The target was an adhesin from Bacillales, possibly a single domain of the protein.

Target sequence: MQITGQAKQQLEELFKQNHASGVRVAFAGMGCCSPKIGLSLDEPEEDDVIDVVNGIRVAIENRVVPQTVQVTLDYQTTPTESGFVLRGSSSCC

Starting antibody Fv, with heavy (HC) and light (LC) chains each numbered sequentially: VH: QVQLVQSGAEVKKPGASVKVSCKAFGYTFTVYGMHWVRQAPGQGLEWVGWIRPYNGDTNYAQKFQGRVTMTRDTSISTAYMELSRLRSDDTAVYYCARGSLSGLRLDIWGQGTMVTVSS VL: DIQMTQSPSSVSASVGDRVTIACRASESVEKYLNWYQQRPGKAPQLLIYAASKLESGVPSRFSGSGSGTDFTLTINSLQPEDFATYYCQQRYGELPTFGGGTKLEIK

The two are predicted to dock like this:
Amino acid sequence: MQITGQAKQQLEELFKQNHASGVRVAFAGMGCCSPKIGLSLDEPEEDDVIDVVNGIRVAIENRVVPQTVQVTLDYQTTPTESGFVLRGSSSCC
Amino acid sequence: QVQLVQSGAEVKKPGASVKVSCKAFGYTFTVYGMHWVRQAPGQGLEWVGWIRPYNGDTNYAQKFQGRVTMTRDTSISTAYMELSRLRSDDTAVYYCARGSLSGLRLDIWGQGTMVTVSS
Amino acid sequence: DIQMTQSPSSVSASVGDRVTIACRASESVEKYLNWYQQRPGKAPQLLIYAASKLESGVPSRFSGSGSGTDFTLTINSLQPEDFATYYCQQRYGELPTFGGGTKLEIK
């Protein structure tokens, strides 16, 4: 899993606003083909895989580790769109 | 300071459309999903659908497919829900609610907009 | 869709009582179950998420338990402001669904 510089900057702002020290990547409900993954500012849980990516502590829930291997967390800013984007996540049927 | 403020009550005739607005304050509008939930008088909560504000992606409950359209204007931090071909059983309070960052809970709710459909 | 069934549909209790409200899912939702409180004439408010985690600012007299299909909301030492309707919601399935609600009336 990768985190871009733009995403890092936005995450650091969220950490200040929410008094958080990292992100958690976890199950976020079922998609049409596979589990979805989502972000939270929750503290790590016992069985999480812990990593530091671009200076950000990342806790990955074990069950979703396979879905995160080729994922990049980016923050997209365009004239029409602004927000976090998970690039390279699973395709849907 | 974080809050969702909805447009005022609406009275409509059967067959008309209604468009409810939901303006976000005190947080970055494009970071969190926006849900719409309705409640008929004396009844429980019913999920209508969801919009992702940063790109406009939507997902609607099957019951509303073909009648509901959710949009947003990111320049004014406002989400919209439009319901067409109104029937008397669409009479309800319509809430917008912000999804948490993970999307697993609805952590901020608007005050609700009463939509009355009567002939 | 995952169906959520709440019981009882209503309950009357006195200030200071301990009240439990049940929620059952038609299939496992693991721990992905939320509880909302709706006071009369007001919007719902999040109380509990992930079956047992209290939302910030929620009094400690509220607690949630359960996993899989059977869940309970407990209010210890009921207060007058707890007069409300309580809804569970699953967030495991592709589409969220709410329970039918439990109306708590204070004698």

All structures and binding changes described here were computed, and none was measured.

The first step put phenylalanine in place of HC Leu104, which lay against target Ala28, and methionine in place of LC Arg91, which sat near the like-charged target Lys36. Predicted binding was much weaker, and the starting Fv remained the working design. No reliable binding geometry emerged, so the loss could not be traced to a contact or to either mutation.

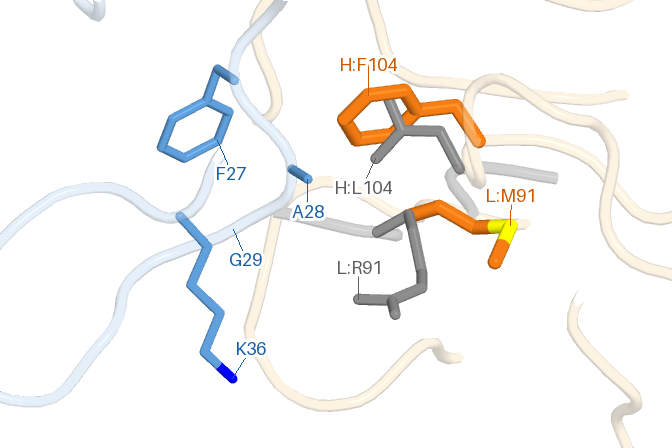
HC Leu104 to phenylalanine and LC Arg91 to methionine near target Ala28 and Lys36, with old side chains gray, new ones orange and target residues blue. The close-ups each come from a single predicted structure, whose polar contacts are dashed; only those that persist from model to model count as bonds in the text.

Next came proline in place of HC Leu101, a CDR-H3 residue nestled against target Leu39, Ser40 and Leu41. The variant ranked lower and was dropped. It could not be placed on the target with confidence, but proline may have sacrificed hydrophobic packing or distorted the loop.

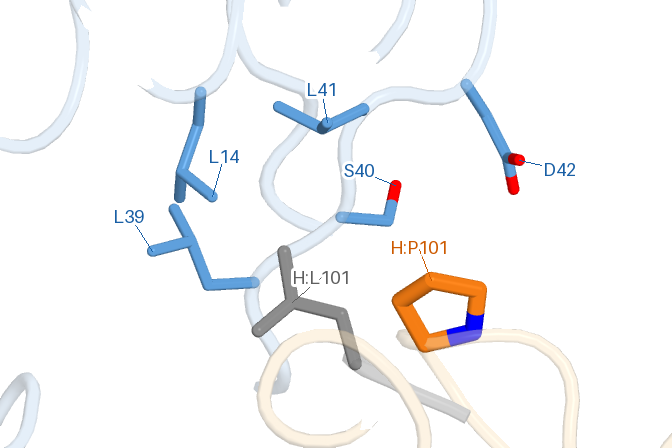
HC Leu101 to proline, with target Leu39, Ser40 and Leu41.

Aspartate was then tried in place of HC Ser102, whose backbone hydrogen-bonded to that of target Leu39. Predicted affinity was higher, and the mutation entered the working design. Aspartate kept the bond and added packing on target Ser40, which apparently outweighed its proximity to the negative charge of target Asp42.

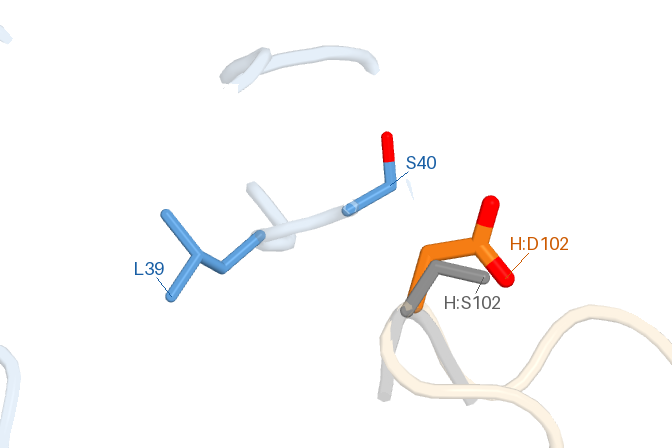
HC Ser102 to aspartate, with target Leu39 and Ser40.

In CDR-L2, asparagine went in place of LC Lys53, which formed a salt bridge with target Glu45. This variant came out behind in the prediction, so lysine stayed. The shorter, neutral asparagine made no lasting contact, suggesting that the charge pair mattered.

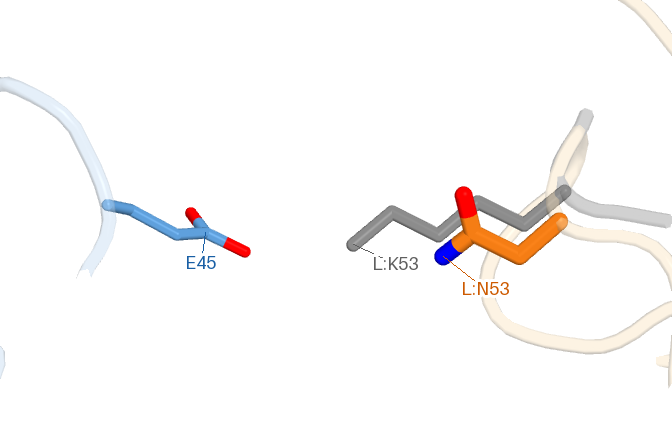
LC Lys53 to asparagine, with target Glu45.

The following step put arginine in place of HC Tyr54, a CDR-H2 residue resting on target Ser82, Gly83 and Val85. The mutation was expected to enhance affinity and was carried forward. Arginine preserved those contacts and formed a salt bridge with target Glu81, against which HC Asn55 now also packed. Engaging this acidic residue plausibly accounted for the gain.

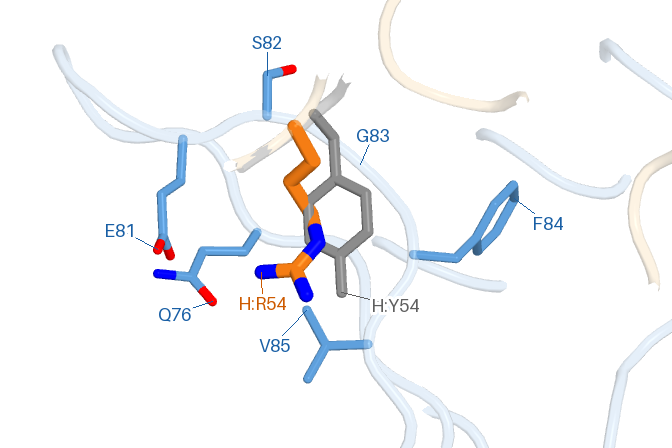
HC Tyr54 to arginine, with target Glu81, Ser82, Gly83 and Val85.

Phenylalanine in place of HC Asp102 was paired with isoleucine in place of LC Glu94. The aspartate contacted target Gly38, Leu39 and Ser40, and the glutamate touched target Cys32. The pair ranked far lower and was discarded. The Fv bound differently in the model, with phenylalanine near target Gly22, Pro44 and Arg57 and backbone-bonded to Ser21, while isoleucine grazed target Gln17 and His19. The shift suggested that the original site accommodated the pair poorly.

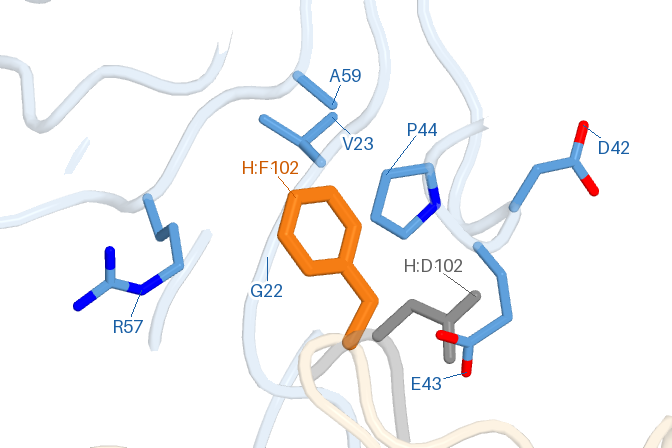
HC Asp102 to phenylalanine, with the old binder overlaid on the new pose near target Gly22, Val23, Pro44 and Arg57.

Glycine was tried in place of LC Tyr32, a CDR-L1 residue that leaned on target Phe27. Predicted affinity was much lower, and tyrosine was retained. Glycine held no steady contact, and a new hydrogen bond from LC Tyr49 to target Asp42 evidently did not compensate. Lost aromatic packing was the likely cause, perhaps compounded by LC Lys53 approaching the like-charged target Arg24.

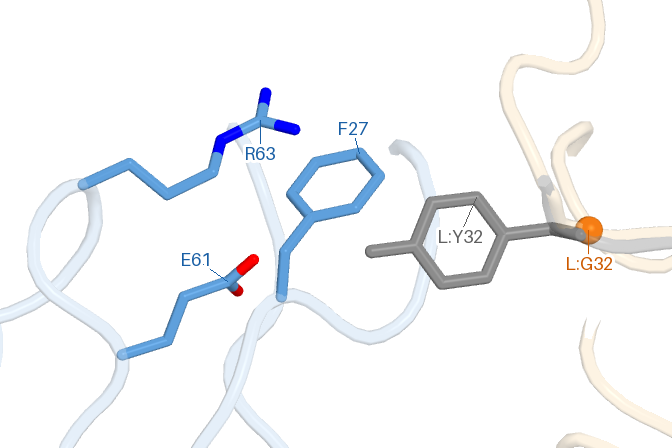
LC Tyr32 to glycine, with target Phe27, Glu61 and Arg63.

Tyrosines were introduced in place of HC Asn55, which packed against target Glu81, and LC Gly93, which brushed target Met30. The variant came out far behind in the prediction and was set aside. LC Tyr93 settled on Met30, but HC Tyr55 only skimmed target Glu81 and Val85. HC Arg54 also exchanged its Glu81 salt bridge for a hydrogen bond to target Gln76. That rearrangement may have contributed, as may the loss of a flexible glycine.

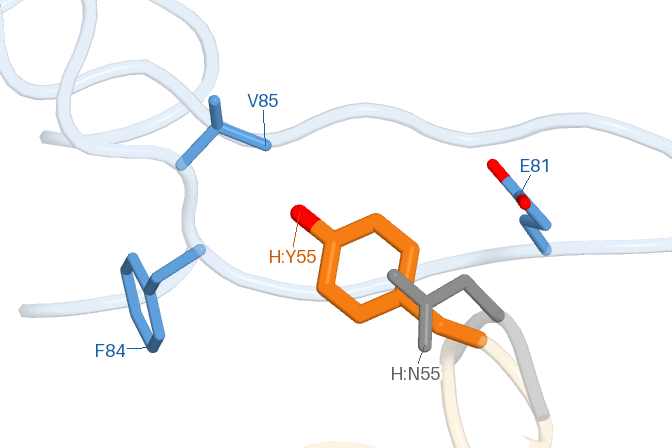
HC Asn55 to tyrosine, with target Glu81, Phe84 and Val85.

A framework mutation put phenylalanine in place of LC Tyr49, which only just reached target Asp42. Predicted binding was essentially unchanged, and the working design stood. Phenylalanine made no persistent contact, and HC Arg54 lost its packing on target Glu81. The tyrosine hydroxyl appeared to contribute little.

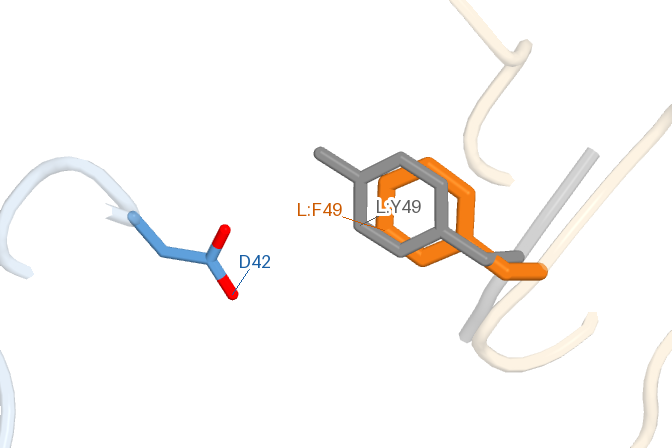
LC Tyr49 to phenylalanine, with target Asp42.

Within CDR-H3, methionine went in place of HC Asp102, backbone-bonded to target Leu39, and serine in place of HC Leu104, which covered target Ala28. Together they were expected to reduce affinity sharply, and neither was kept. Methionine lay against target Gly38, Leu39 and Leu86, serine had no stable partner, and the backbone bond passed to HC Leu101. A shifted loop and the lost Ala28 contact probably outweighed new hydrogen bonds from LC Tyr32 to target Glu61 and Arg63.

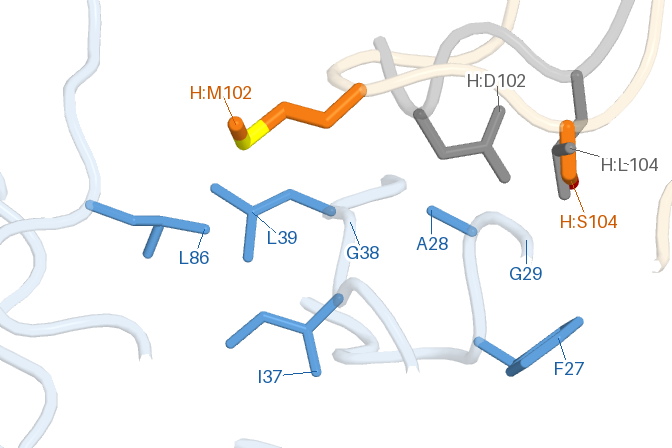
HC Asp102 to methionine and HC Leu104 to serine, with target Ala28, Gly38, Leu39 and Leu86.

Another step combined glycine in place of HC Arg54, the salt-bridge partner of target Glu81, with serine in place of LC Arg91, still close to target Lys36. Predicted binding was stronger, and both mutations joined the working design. Glycine gave up the arginine's contacts but formed a backbone hydrogen bond with target Ser82, while HC Thr30 lost its own bond to that residue. Serine lightly touched target Gly29. The new backbone bond, relief of repulsion from Lys36, or both could explain the gain, as neither mutation was tested alone.

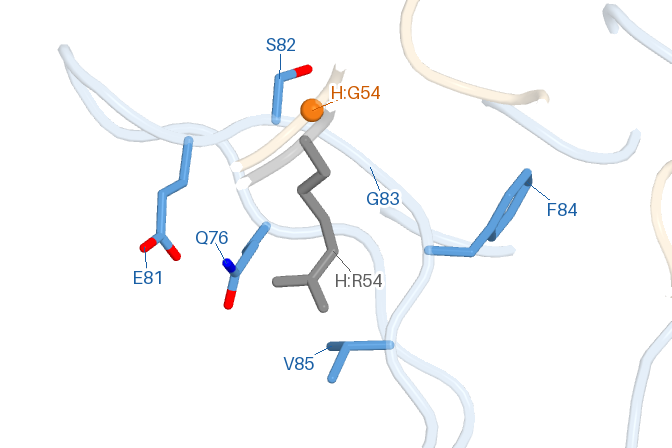
HC Arg54 to glycine, with target Glu81, Ser82 and Gly83.

Methionine was then tried in place of HC Leu104, which sat on target Ala28. The variant ranked about level, so leucine stayed. Methionine reached both Ala28 and Gly29 of the target, suggesting that either aliphatic side chain could cover this patch.

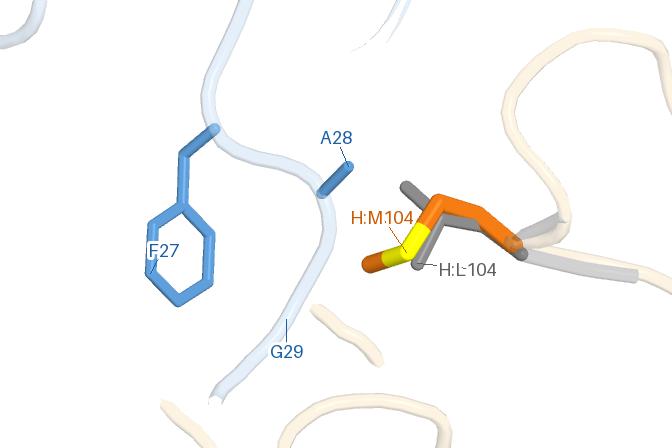
HC Leu104 to methionine, with target Phe27, Ala28 and Gly29.

In CDR-L3, methionine in place of LC Tyr92 accompanied serine in place of LC Glu94. The tyrosine packed against target Phe27 and Met30 and shared a backbone hydrogen bond with Met30, while the glutamate lay along target Gly31 and Cys32. Predicted affinity was far lower, and the pair was rejected. Methionine kept the bond and the Phe27 contact but lost the Met30 packing, and serine merely grazed target Met30 and Gly31. Thinner packing at either position could have been responsible.

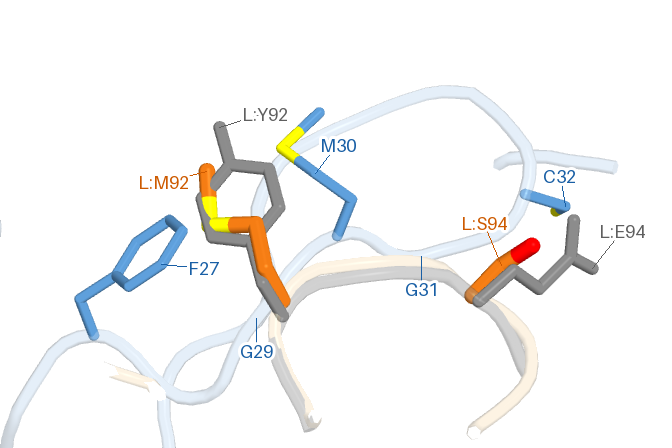
LC Tyr92 to methionine and LC Glu94 to serine, with target Phe27, Met30, Gly31 and Cys32.

Starting from the same contacts, the next step put isoleucine in place of LC Tyr92 and leucine in place of LC Glu94. This pair also ranked far lower and was dropped. Isoleucine retained target Phe27 and the backbone bond, and leucine touched target Gly31. Packing on target Met30 and Cys32 was again missing, which suggested that hydrophobic character alone was insufficient.

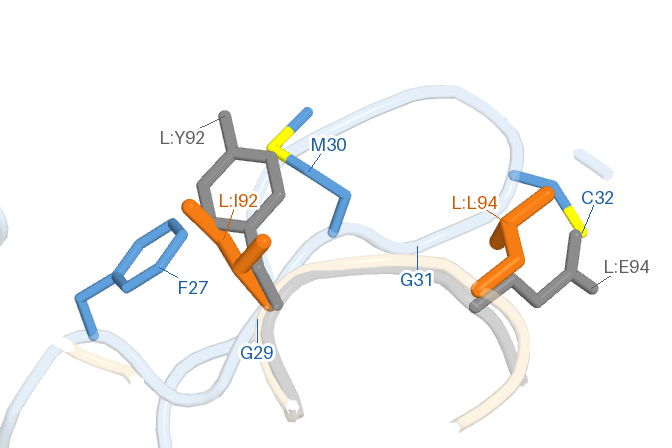
LC Tyr92 to isoleucine and LC Glu94 to leucine, with target Phe27, Met30, Gly31 and Cys32.

Proline alone was then tried in place of LC Tyr92, the residue spanning target Phe27 and Met30. Predicted binding was much weaker, and tyrosine stayed. The backbone bond and Phe27 contact survived, but Met30 packing disappeared and LC Glu94 slipped off target Cys32. All three replacements thus pointed to a role for the tyrosine ring, although proline may also have strained the loop.

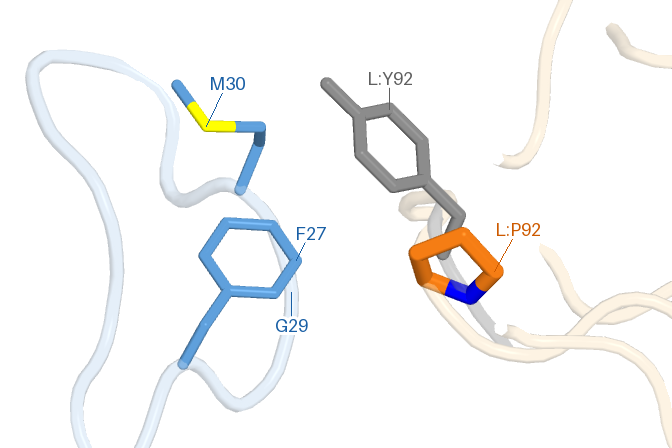
LC Tyr92 to proline, with target Phe27, Gly29 and Met30.

Aspartate went in place of LC Glu94, which rested on target Gly31 and Cys32. Predicted affinity hardly moved, and the mutation was not adopted. Aspartate kept both contacts and added a backbone hydrogen bond with target Met30, so the shorter acid seemed an equivalent fit.

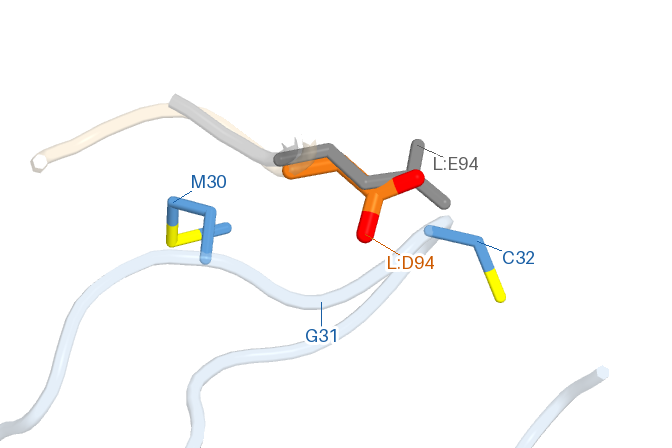
LC Glu94 to aspartate, with target Met30, Gly31 and Cys32.

Histidine was tried in place of HC Arg105, a CDR-H3 residue salt-bridged to target Asp42. The variant came out about even in the prediction, and arginine was retained. Histidine made no steady contact, but LC Lys53 took up a salt bridge with Asp42 and HC Asp102 no longer sat near that like charge, which may have offset the loss.

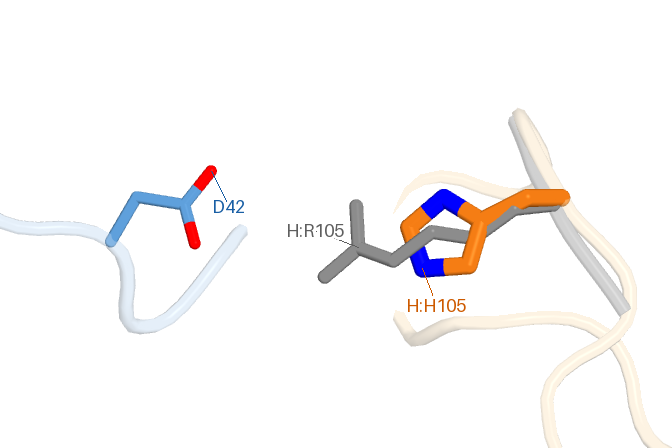
HC Arg105 to histidine, with target Asp42.

The best design carried aspartate in place of HC Ser102, glycine in place of HC Tyr54 and serine in place of LC Arg91. Its predicted binding was far stronger than that of the starting Fv, and its interface was modelled with confidence.

Final sequence: VH: QVQLVQSGAEVKKPGASVKVSCKAFGYTFTVYGMHWVRQAPGQGLEWVGWIRPGNGDTNYAQKFQGRVTMTRDTSISTAYMELSRLRSDDTAVYYCARGSLDGLRLDIWGQGTMVTVSS VL: DIQMTQSPSSVSASVGDRVTIACRASESVEKYLNWYQQRPGKAPQLLIYAASKLESGVPSRFSGSGSGTDFTLTINSLQPEDFATYYCQQSYGELPTFGGGTKLEIK

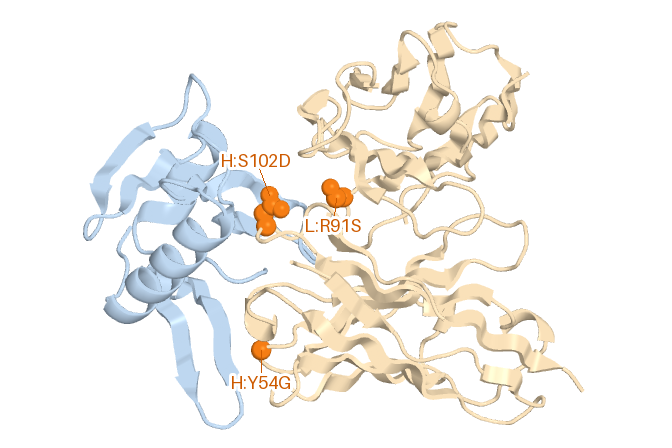
The whole final complex, with the target pale blue, the binder pale orange and side chains that differ from the start as orange spheres.

Overall, the predictions favored tyrosines at LC 32 and LC 92 to cover target Phe27 and Met30, and lysine at LC 53 opposite target Glu45. Either acidic residue served at LC 94. In CDR-H3, they favored leucine at HC 101 against target Leu39 to Leu41, aspartate at HC 102 with its backbone paired to Leu39, and leucine or methionine at HC 104 over target Ala28. Glycine at HC 54 together with serine at LC 91 ranked above arginines at both positions, while LC Tyr49 and HC Arg105 tolerated the replacements tried. The predictions disfavored removing the rings at LC 32 or LC 92, neutralizing LC 53, and placing proline at HC 101. They also disfavored the double mutations that put hydrophobic residues at HC 102, phenylalanine or serine at HC 104, or tyrosines at HC 55 and LC 93, although the share of each mutation remained unresolved.